Engineer: The surface this minibinder covers takes in a helical stretch, a set of strands bearing aromatic side chains, and a neighbouring loop. It belongs to N-alpha-acetyltransferase 40 from Hamiltosporidium.

The target sequence, possibly a single domain, is: MNNNYKIIKENKNTRDIKKWALNLTIENMKQYNSTSLYKYTKNKSISNKKSEFIICYFLNKKVGFCMIRKENRLIFIYEIHVTFEHRSKGVGTLLLDFCKKYYLNQKKYENLVLFVLKNNYKAISFYEKNNFLIDKSYDDSILHYCYKFNLNNKF

The 81-residue starting binder is: MTFEEVEKLLNNESFQMKLQELLKEFVKNGGFKDVPDIAFEEISGDLAKEILKRFKEKYKKLGKPPKDPEKALKNFLEEIR

Co-folded model of the target and the binder:
């Protein structure tokens, strides 16, 4: 099973990657937010030159991605999404494990950090199972929790 | 302006770009104290939806639409600071 999944850190944000990632993000999040402003902000985020993509392939077909940005000693995870056909097969965990190992090996970063909607219970459960801890010092006070993984303390 | 005209304005793409800039400035000035600037692009679309929902609810309760929706929204953001 895992031998058919391949995780690649992309060096170039092609138009195909950005378009595919945007469409998958909007589809996966439509039950939480389907407004034009949300779609506009996600397009801006995905198109930003500082955004970096880690893509999971199954038999040369894109099936999931993680999008990140670097800030000082932080790796901020903006998006993790898996196509419907490949959900609940460990792809999200493969993407997170790749992030943990890849950025630990860079020896510059201390934490993976993300925000998640308080009502996205599946995502919260997923992050907690992957050893992320809630960071109560970061809170928009309305909609999101902040979760954090310390790269240097967990092996 | 009628409620229909305000709704049409709030859904206008140019106005939504203005809303994004207002939210960016609001976050930068400590409106959501513990939100780092790098997080803004991730959360701003969801915050905008919630803020517009609460803004519309306020004026529905008042029984009349705002005369200047952009100014009213700026004032609303300061109310929730």

How do they meet?

Analyst: Binder helix 3 spans the site, from target N33 and Y38 to F76, Y78 and F115. Helix 2 leans on target L37 and Y40, and the loop between these helices covers target Y138. Every structure here is computed rather than measured, as is every verdict on whether an edit helps, hurts or leaves binding alone.

Engineer: With the start as the working design, what about D46E+R54F? Binder D46 hydrogen-bonds to target N33 and H144 and lies against Y38 and L117, while R54 grazes target I142.

Analyst: This mutant is predicted to destabilize the complex severely, with no reliable binding arrangement. Glutamate may be too long for the aspartate's snug polar site, though R54F could also be responsible.

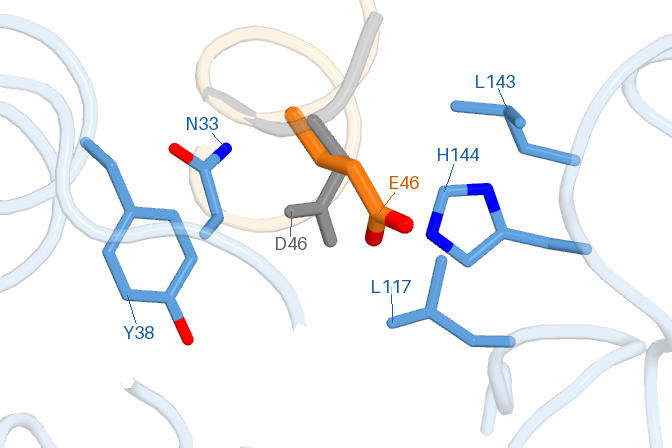
D46E laid onto the earlier pose near target N33, Y38 and H144, with the old side chain gray, the new one orange and target residues blue. Here and below, any dashes link polar atoms that lie close in one sampled model; only those that persist from model to model count as bonds in the text.

Engineer: And M17K+E41D? Binder M17 rests on target Y40, and E41 forms a salt bridge with target R69.

Analyst: It scores far below the working design and cannot be placed with confidence. Lysine may be a poor substitute for methionine's nonpolar contact with the ring, but this pair doesn't separate the edits.

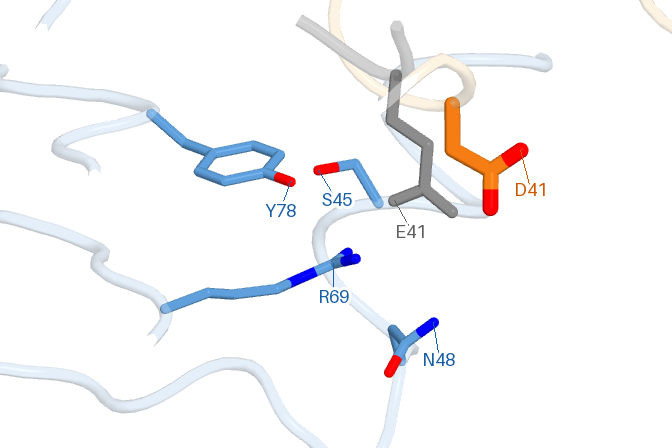
E41D laid onto the earlier pose near target S45, R69 and Y78.

Engineer: In the binder's loop, D34 touches target Y138. What does D34N do?

Analyst: It is predicted to be tolerated, without gain, and isn't kept. The asparagine touches target S137 instead. Elsewhere, binder A39 and E42 lose target F76, and D46 loses its hydrogen bond to target H144. The charge at 34 seems dispensable.

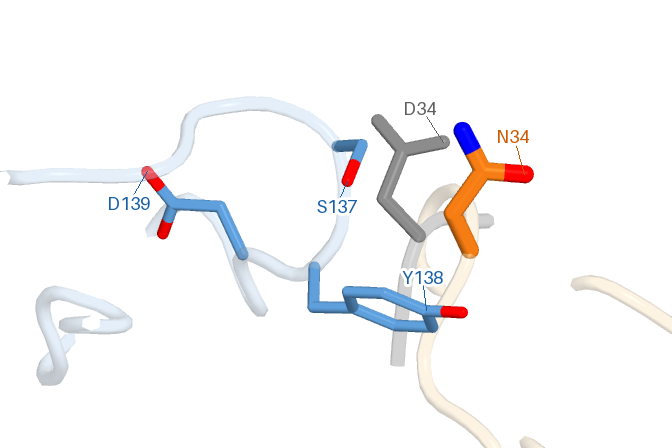
D34N beside target S137, Y138 and D139.

Engineer: How about V35H+I38K? Binder V35 skims target F115, while I38 nestles against target E71, F76 and Y78, its backbone hydrogen-bonded to Y78.

Analyst: The pair is predicted to be very damaging, and no dependable pose emerges. Lysine probably covers those aromatic rings less well than branched, nonpolar isoleucine, although the histidine may contribute.

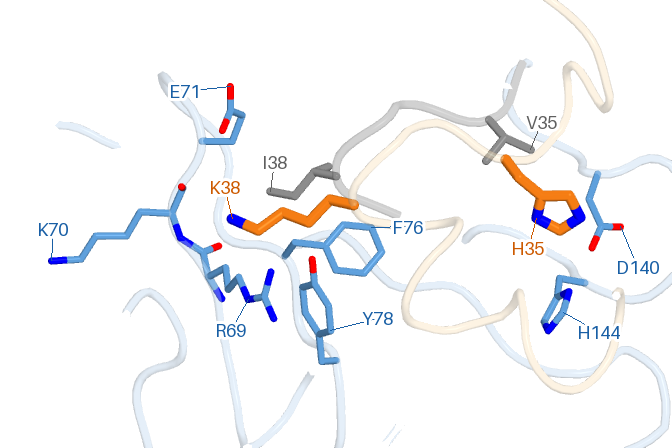
V35H+I38K laid onto the earlier pose near target E71, F76, Y78 and D140.

Engineer: V35L+P36Q changes that same valine along with binder P36, which sits against target F115 and Y138. What happens?

Analyst: It scores far below the working design, its placement uncertain. Proline both stiffens a loop and fits well against aromatic rings, so glutamine might cost shape and contact together. The leucine's share is unknown.

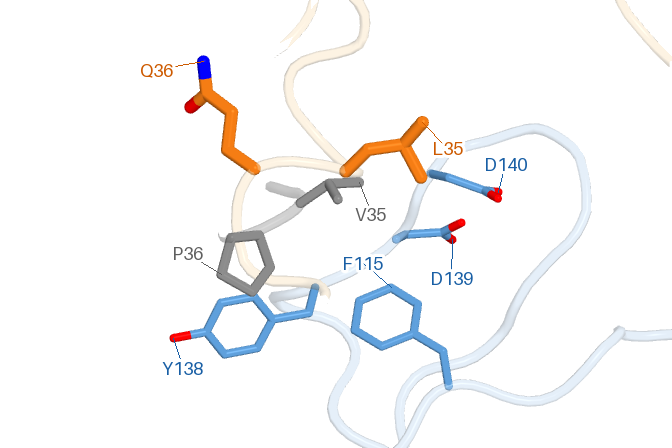
V35L+P36Q laid onto the earlier pose near target F115, Y138 and D140.

Engineer: Binder S44 only brushes target T41. What of S44N?

Analyst: That single edit is predicted to destabilize the complex greatly, leaving no trustworthy pose. So slight a contact doesn't explain it, though this face of helix 3 may lack room for a larger side chain.

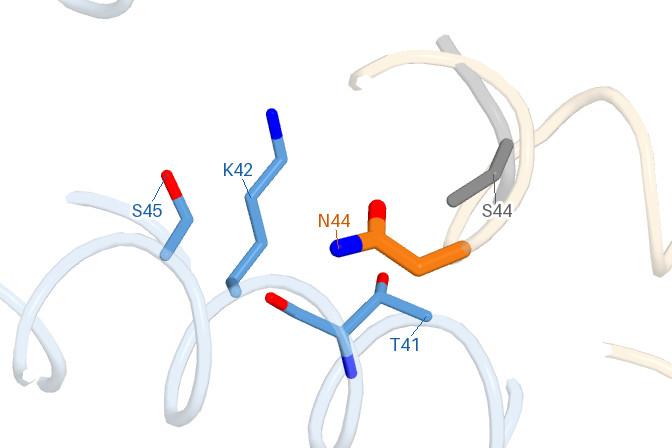
S44N laid onto the earlier pose near target T41, K42 and S45.

Engineer: Take F32L+D46E. Binder F32 contacts target D140, and D46 has its hydrogen bonds to target N33 and H144.

Analyst: It scores far below the working design, and its contacts can't be assigned reliably. Both mutants containing D46E fare badly, which suggests that aspartate's length matters, but neither isolates it.

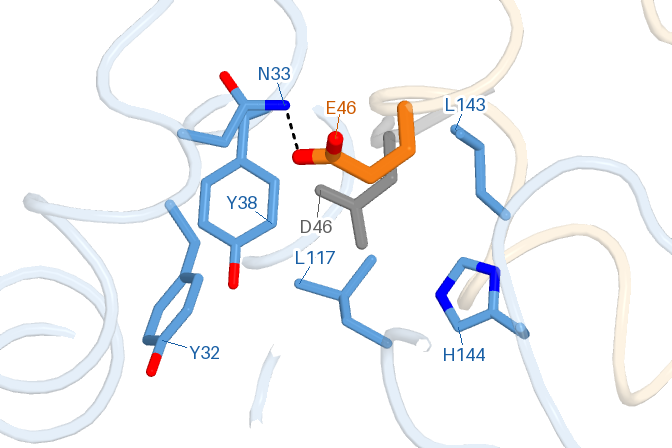
D46E among target N33, Y38, L117 and H144.

Engineer: What about D34N+E42S? Binder D34 touches target Y138. E42 lies on target F76 and Y78, near E79, and holds target K42 through a salt bridge and a backbone hydrogen bond.

Analyst: This is predicted to stabilize the complex greatly, and it becomes the working design. S42 keeps both aromatic contacts but gives up target K42. N34 stays on target Y138 and hydrogen-bonds to the S137 backbone. Binder Q20 also reaches target T41, and binder K33 pairs backbones with target D139. Since D34N alone changes little, E42S probably drives the gain, perhaps by removing repulsion from target E79.

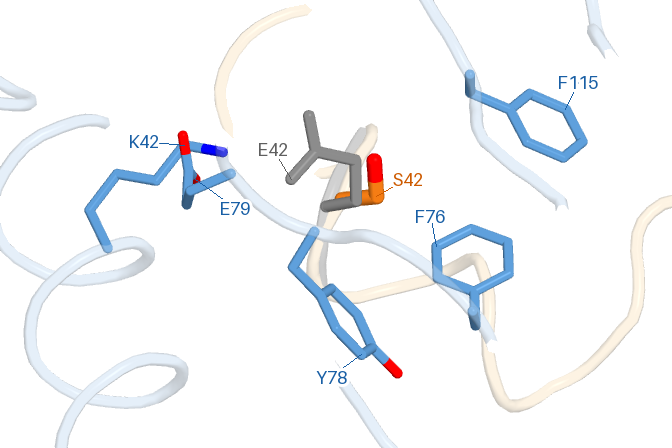
E42S among target K42, F76, Y78 and E79.

Engineer: And E41D alone? Binder E41 now touches target S45 as well as pairing with R69.

Analyst: It scores level with the working design and isn't retained. Aspartate preserves the salt bridge and adds contact with target Y78, while binder K33 loses its backbone bond. Either acid apparently reaches the arginine.

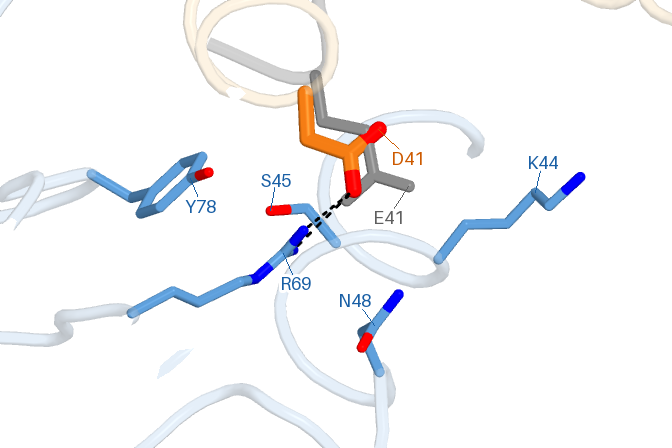
E41D beside target S45, R69 and Y78.

Engineer: Suppose that edit comes as Q20E+E41D. Binder Q20 lies against target L37 and T41.

Analyst: The combination is predicted to be advantageous, and both edits enter the working design. E20 trades those contacts for a salt bridge with target K44, D41 holds target R69, and binder E50 gains target I142. With E41D neutral by itself, the new charge pair is the likely benefit.

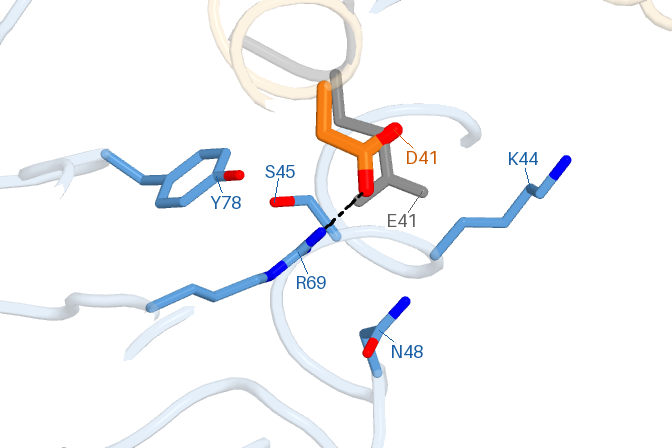
E41D with target K44, S45, R69 and Y78.

Engineer: How does K33N+V35L fare? Binder K33 shares a backbone hydrogen bond with target D139, and V35 now meets target D140.

Analyst: It is predicted to be highly damaging, with no convincing bound arrangement. Both mutants carrying V35L do poorly, so the loop may need the compact valine, but each has another edit that could be to blame.

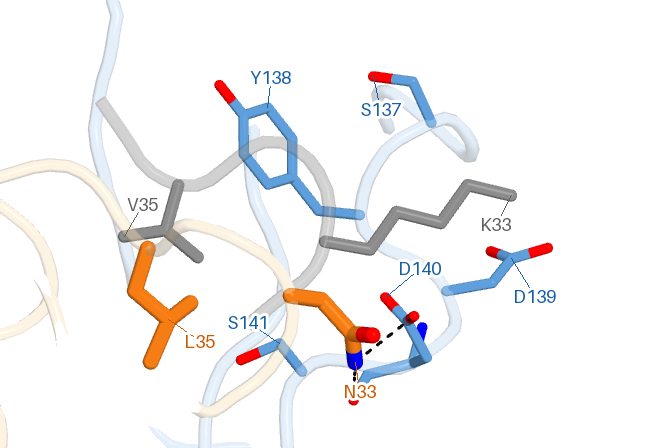
K33N+V35L near target Y138, D139 and D140.

Engineer: Binder I80, on helix 4, has no consistent contact with the target. What does I80F do?

Analyst: It scores above the working design and is carried forward. F80 reaches target I142, which binder E50 releases. Binder S42 gains a backbone hydrogen bond to target K42, and S44 settles against target T41. The larger ring plausibly spans a nonpolar gap that isoleucine cannot.

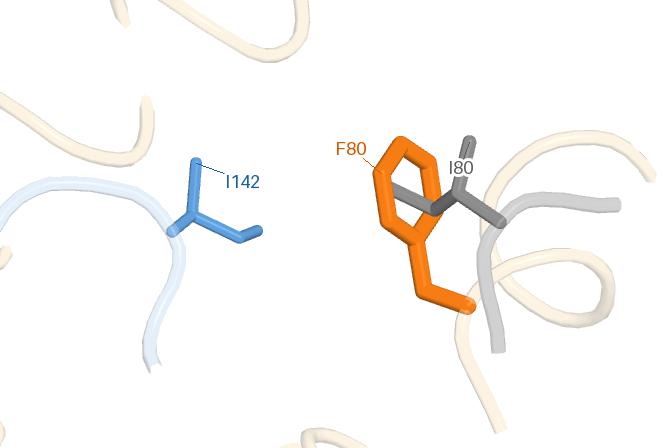
I80F beside target I142.

Engineer: Consider K33E+A39I. Binder K33 now forms a salt bridge with target D140, and A39 is tucked against target F76 and F115.

Analyst: This mutant is predicted to destabilize the complex sharply. E33 has no lasting contact. I39 still meets both rings, but binder S42 loses target F76, I43 loses target F115, and N34 loses its bond to target S137, although D46 regains target H144. Charge repulsion in the loop, a bulky residue wedging helix 3 away, or both could explain it.

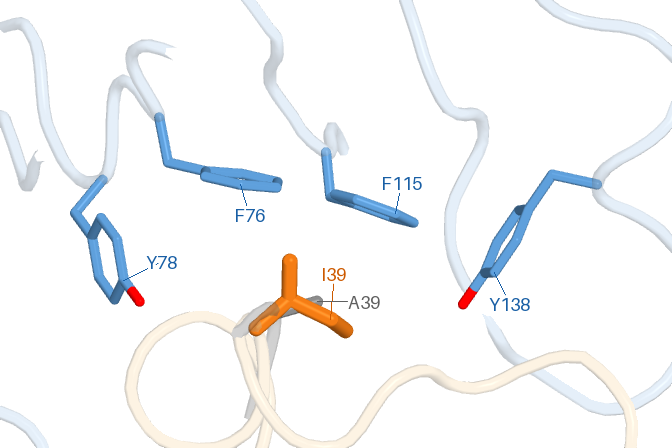
A39I among target F76, Y78 and F115.

Engineer: And A39R+F80D, replacing that alanine on target F76 and F115 and the phenylalanine on target I142?

Analyst: It scores far below the working design, with no credible pose. Both edits put charge into nonpolar contacts, and arginine adds considerable bulk, so either might be the cause.

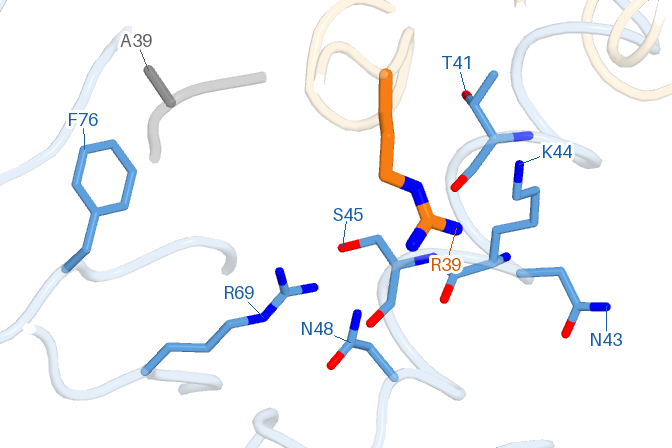
A39R laid onto the earlier pose near target S45, R69 and F76.

Engineer: What about N34G+K49S? Binder N34 bonds to the target S137 backbone and touches Y138 and S141. Binder K49 bonds to the target Y32 backbone and touches T35.

Analyst: The pair is predicted to be tolerated, and the working design stays unchanged. G34 makes only glancing contacts. S49 hydrogen-bonds to target N33, which loses its bonds to binder G45 and D46. Those two bond to target T41 and H144 respectively, and the D41 backbone bonds to target S45. The rearranged network may offset the losses.

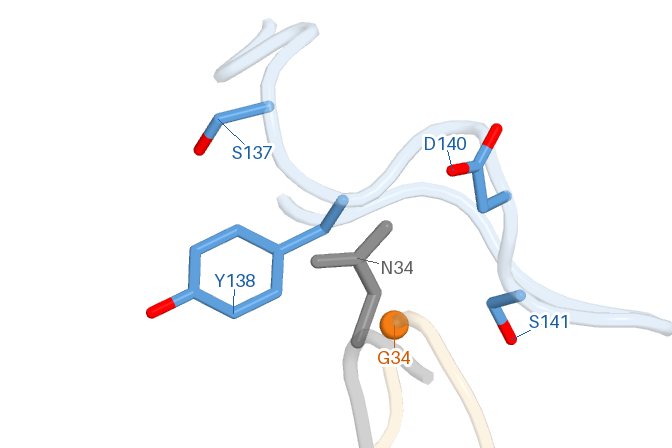
N34G near target S137, Y138 and S141.

Engineer: E20I+F32D alters binder E20, paired with target K44, and F32, now resting on target I142. What is the result?

Analyst: It is predicted to be severely damaging, and the binder's position is unresolved. Isoleucine cannot form the salt bridge, and aspartate is a poor partner for a nonpolar side chain. Either could account for the drop.

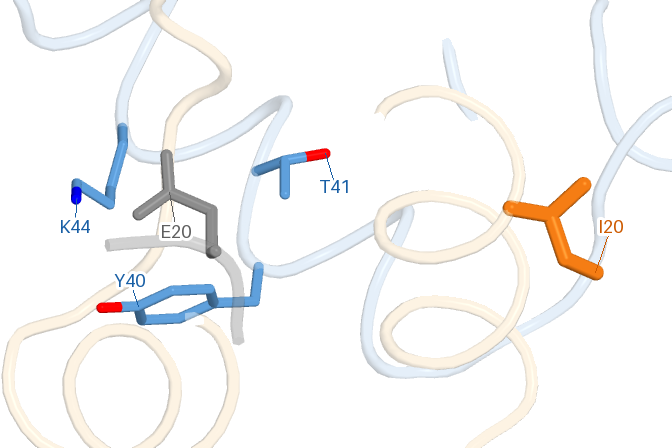
E20I laid onto the earlier pose near target Y40, T41 and K44.

Engineer: And Q16I+L47W? Binder Q16 leans on target L37, while L47 makes only light contact with target I142 and L143.

Analyst: It scores far below the working design. I16 meets target S36, L37 and Y40, and E20 adds contacts nearby. W47 hydrogen-bonds to target D140 and covers I142 and L143. However, binder F80 loses target I142, S44 loses target T41, and S42 loses its bond to target K42. Tryptophan may displace F80 and shift helix 3, though Q16I could share the blame.

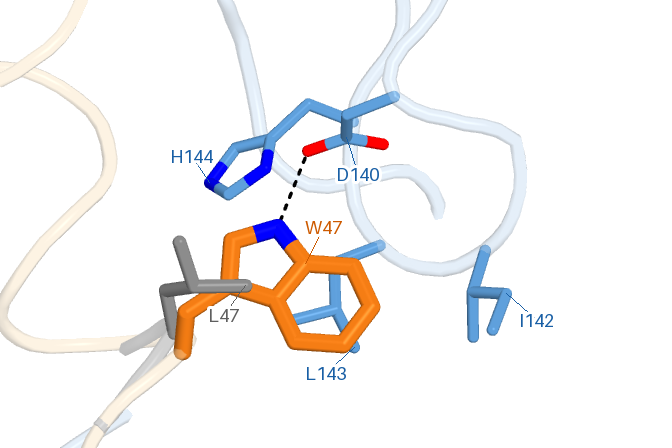
L47W among target D140, I142, L143 and H144.

Engineer: Which design ranks highest overall?

Analyst: The one carrying Q20E+D34N+E41D+E42S+I80F, which scores far above the start and has a confidently predicted interface.

Its sequence is: MTFEEVEKLLNNESFQMKLEELLKEFVKNGGFKNVPDIAFDSISGDLAKEILKRFKEKYKKLGKPPKDPEKALKNFLEEFR

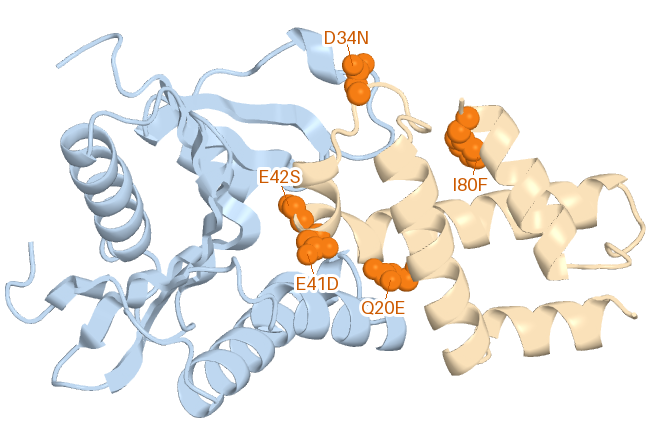
The whole final complex, with the target pale blue, the binder pale orange and side chains that differ from the start as orange spheres.

Engineer: So what does this target want from a binder?

Analyst: The predictions most clearly favor a small, uncharged serine at binder 42, over target F76 and Y78, an acid at 20 facing target K44, and an aromatic ring at 80 reaching target I142. They also prefer serine to asparagine at 44. Either acid serves at 41 opposite target R69, and positions 34 and 49 allow some variety.

The evidence elsewhere comes from paired edits, so it is less certain. It favors keeping binder P36, I38 and a small A39 on the aromatic patch, D46 by target N33, M17 on target Y40, and F32, K33 and V35 in the loop. The things to avoid appear to be charge at nonpolar contacts, acids facing the target's acids, and extra bulk along helix 3, where a larger side chain may gain contacts at its neighbours' expense.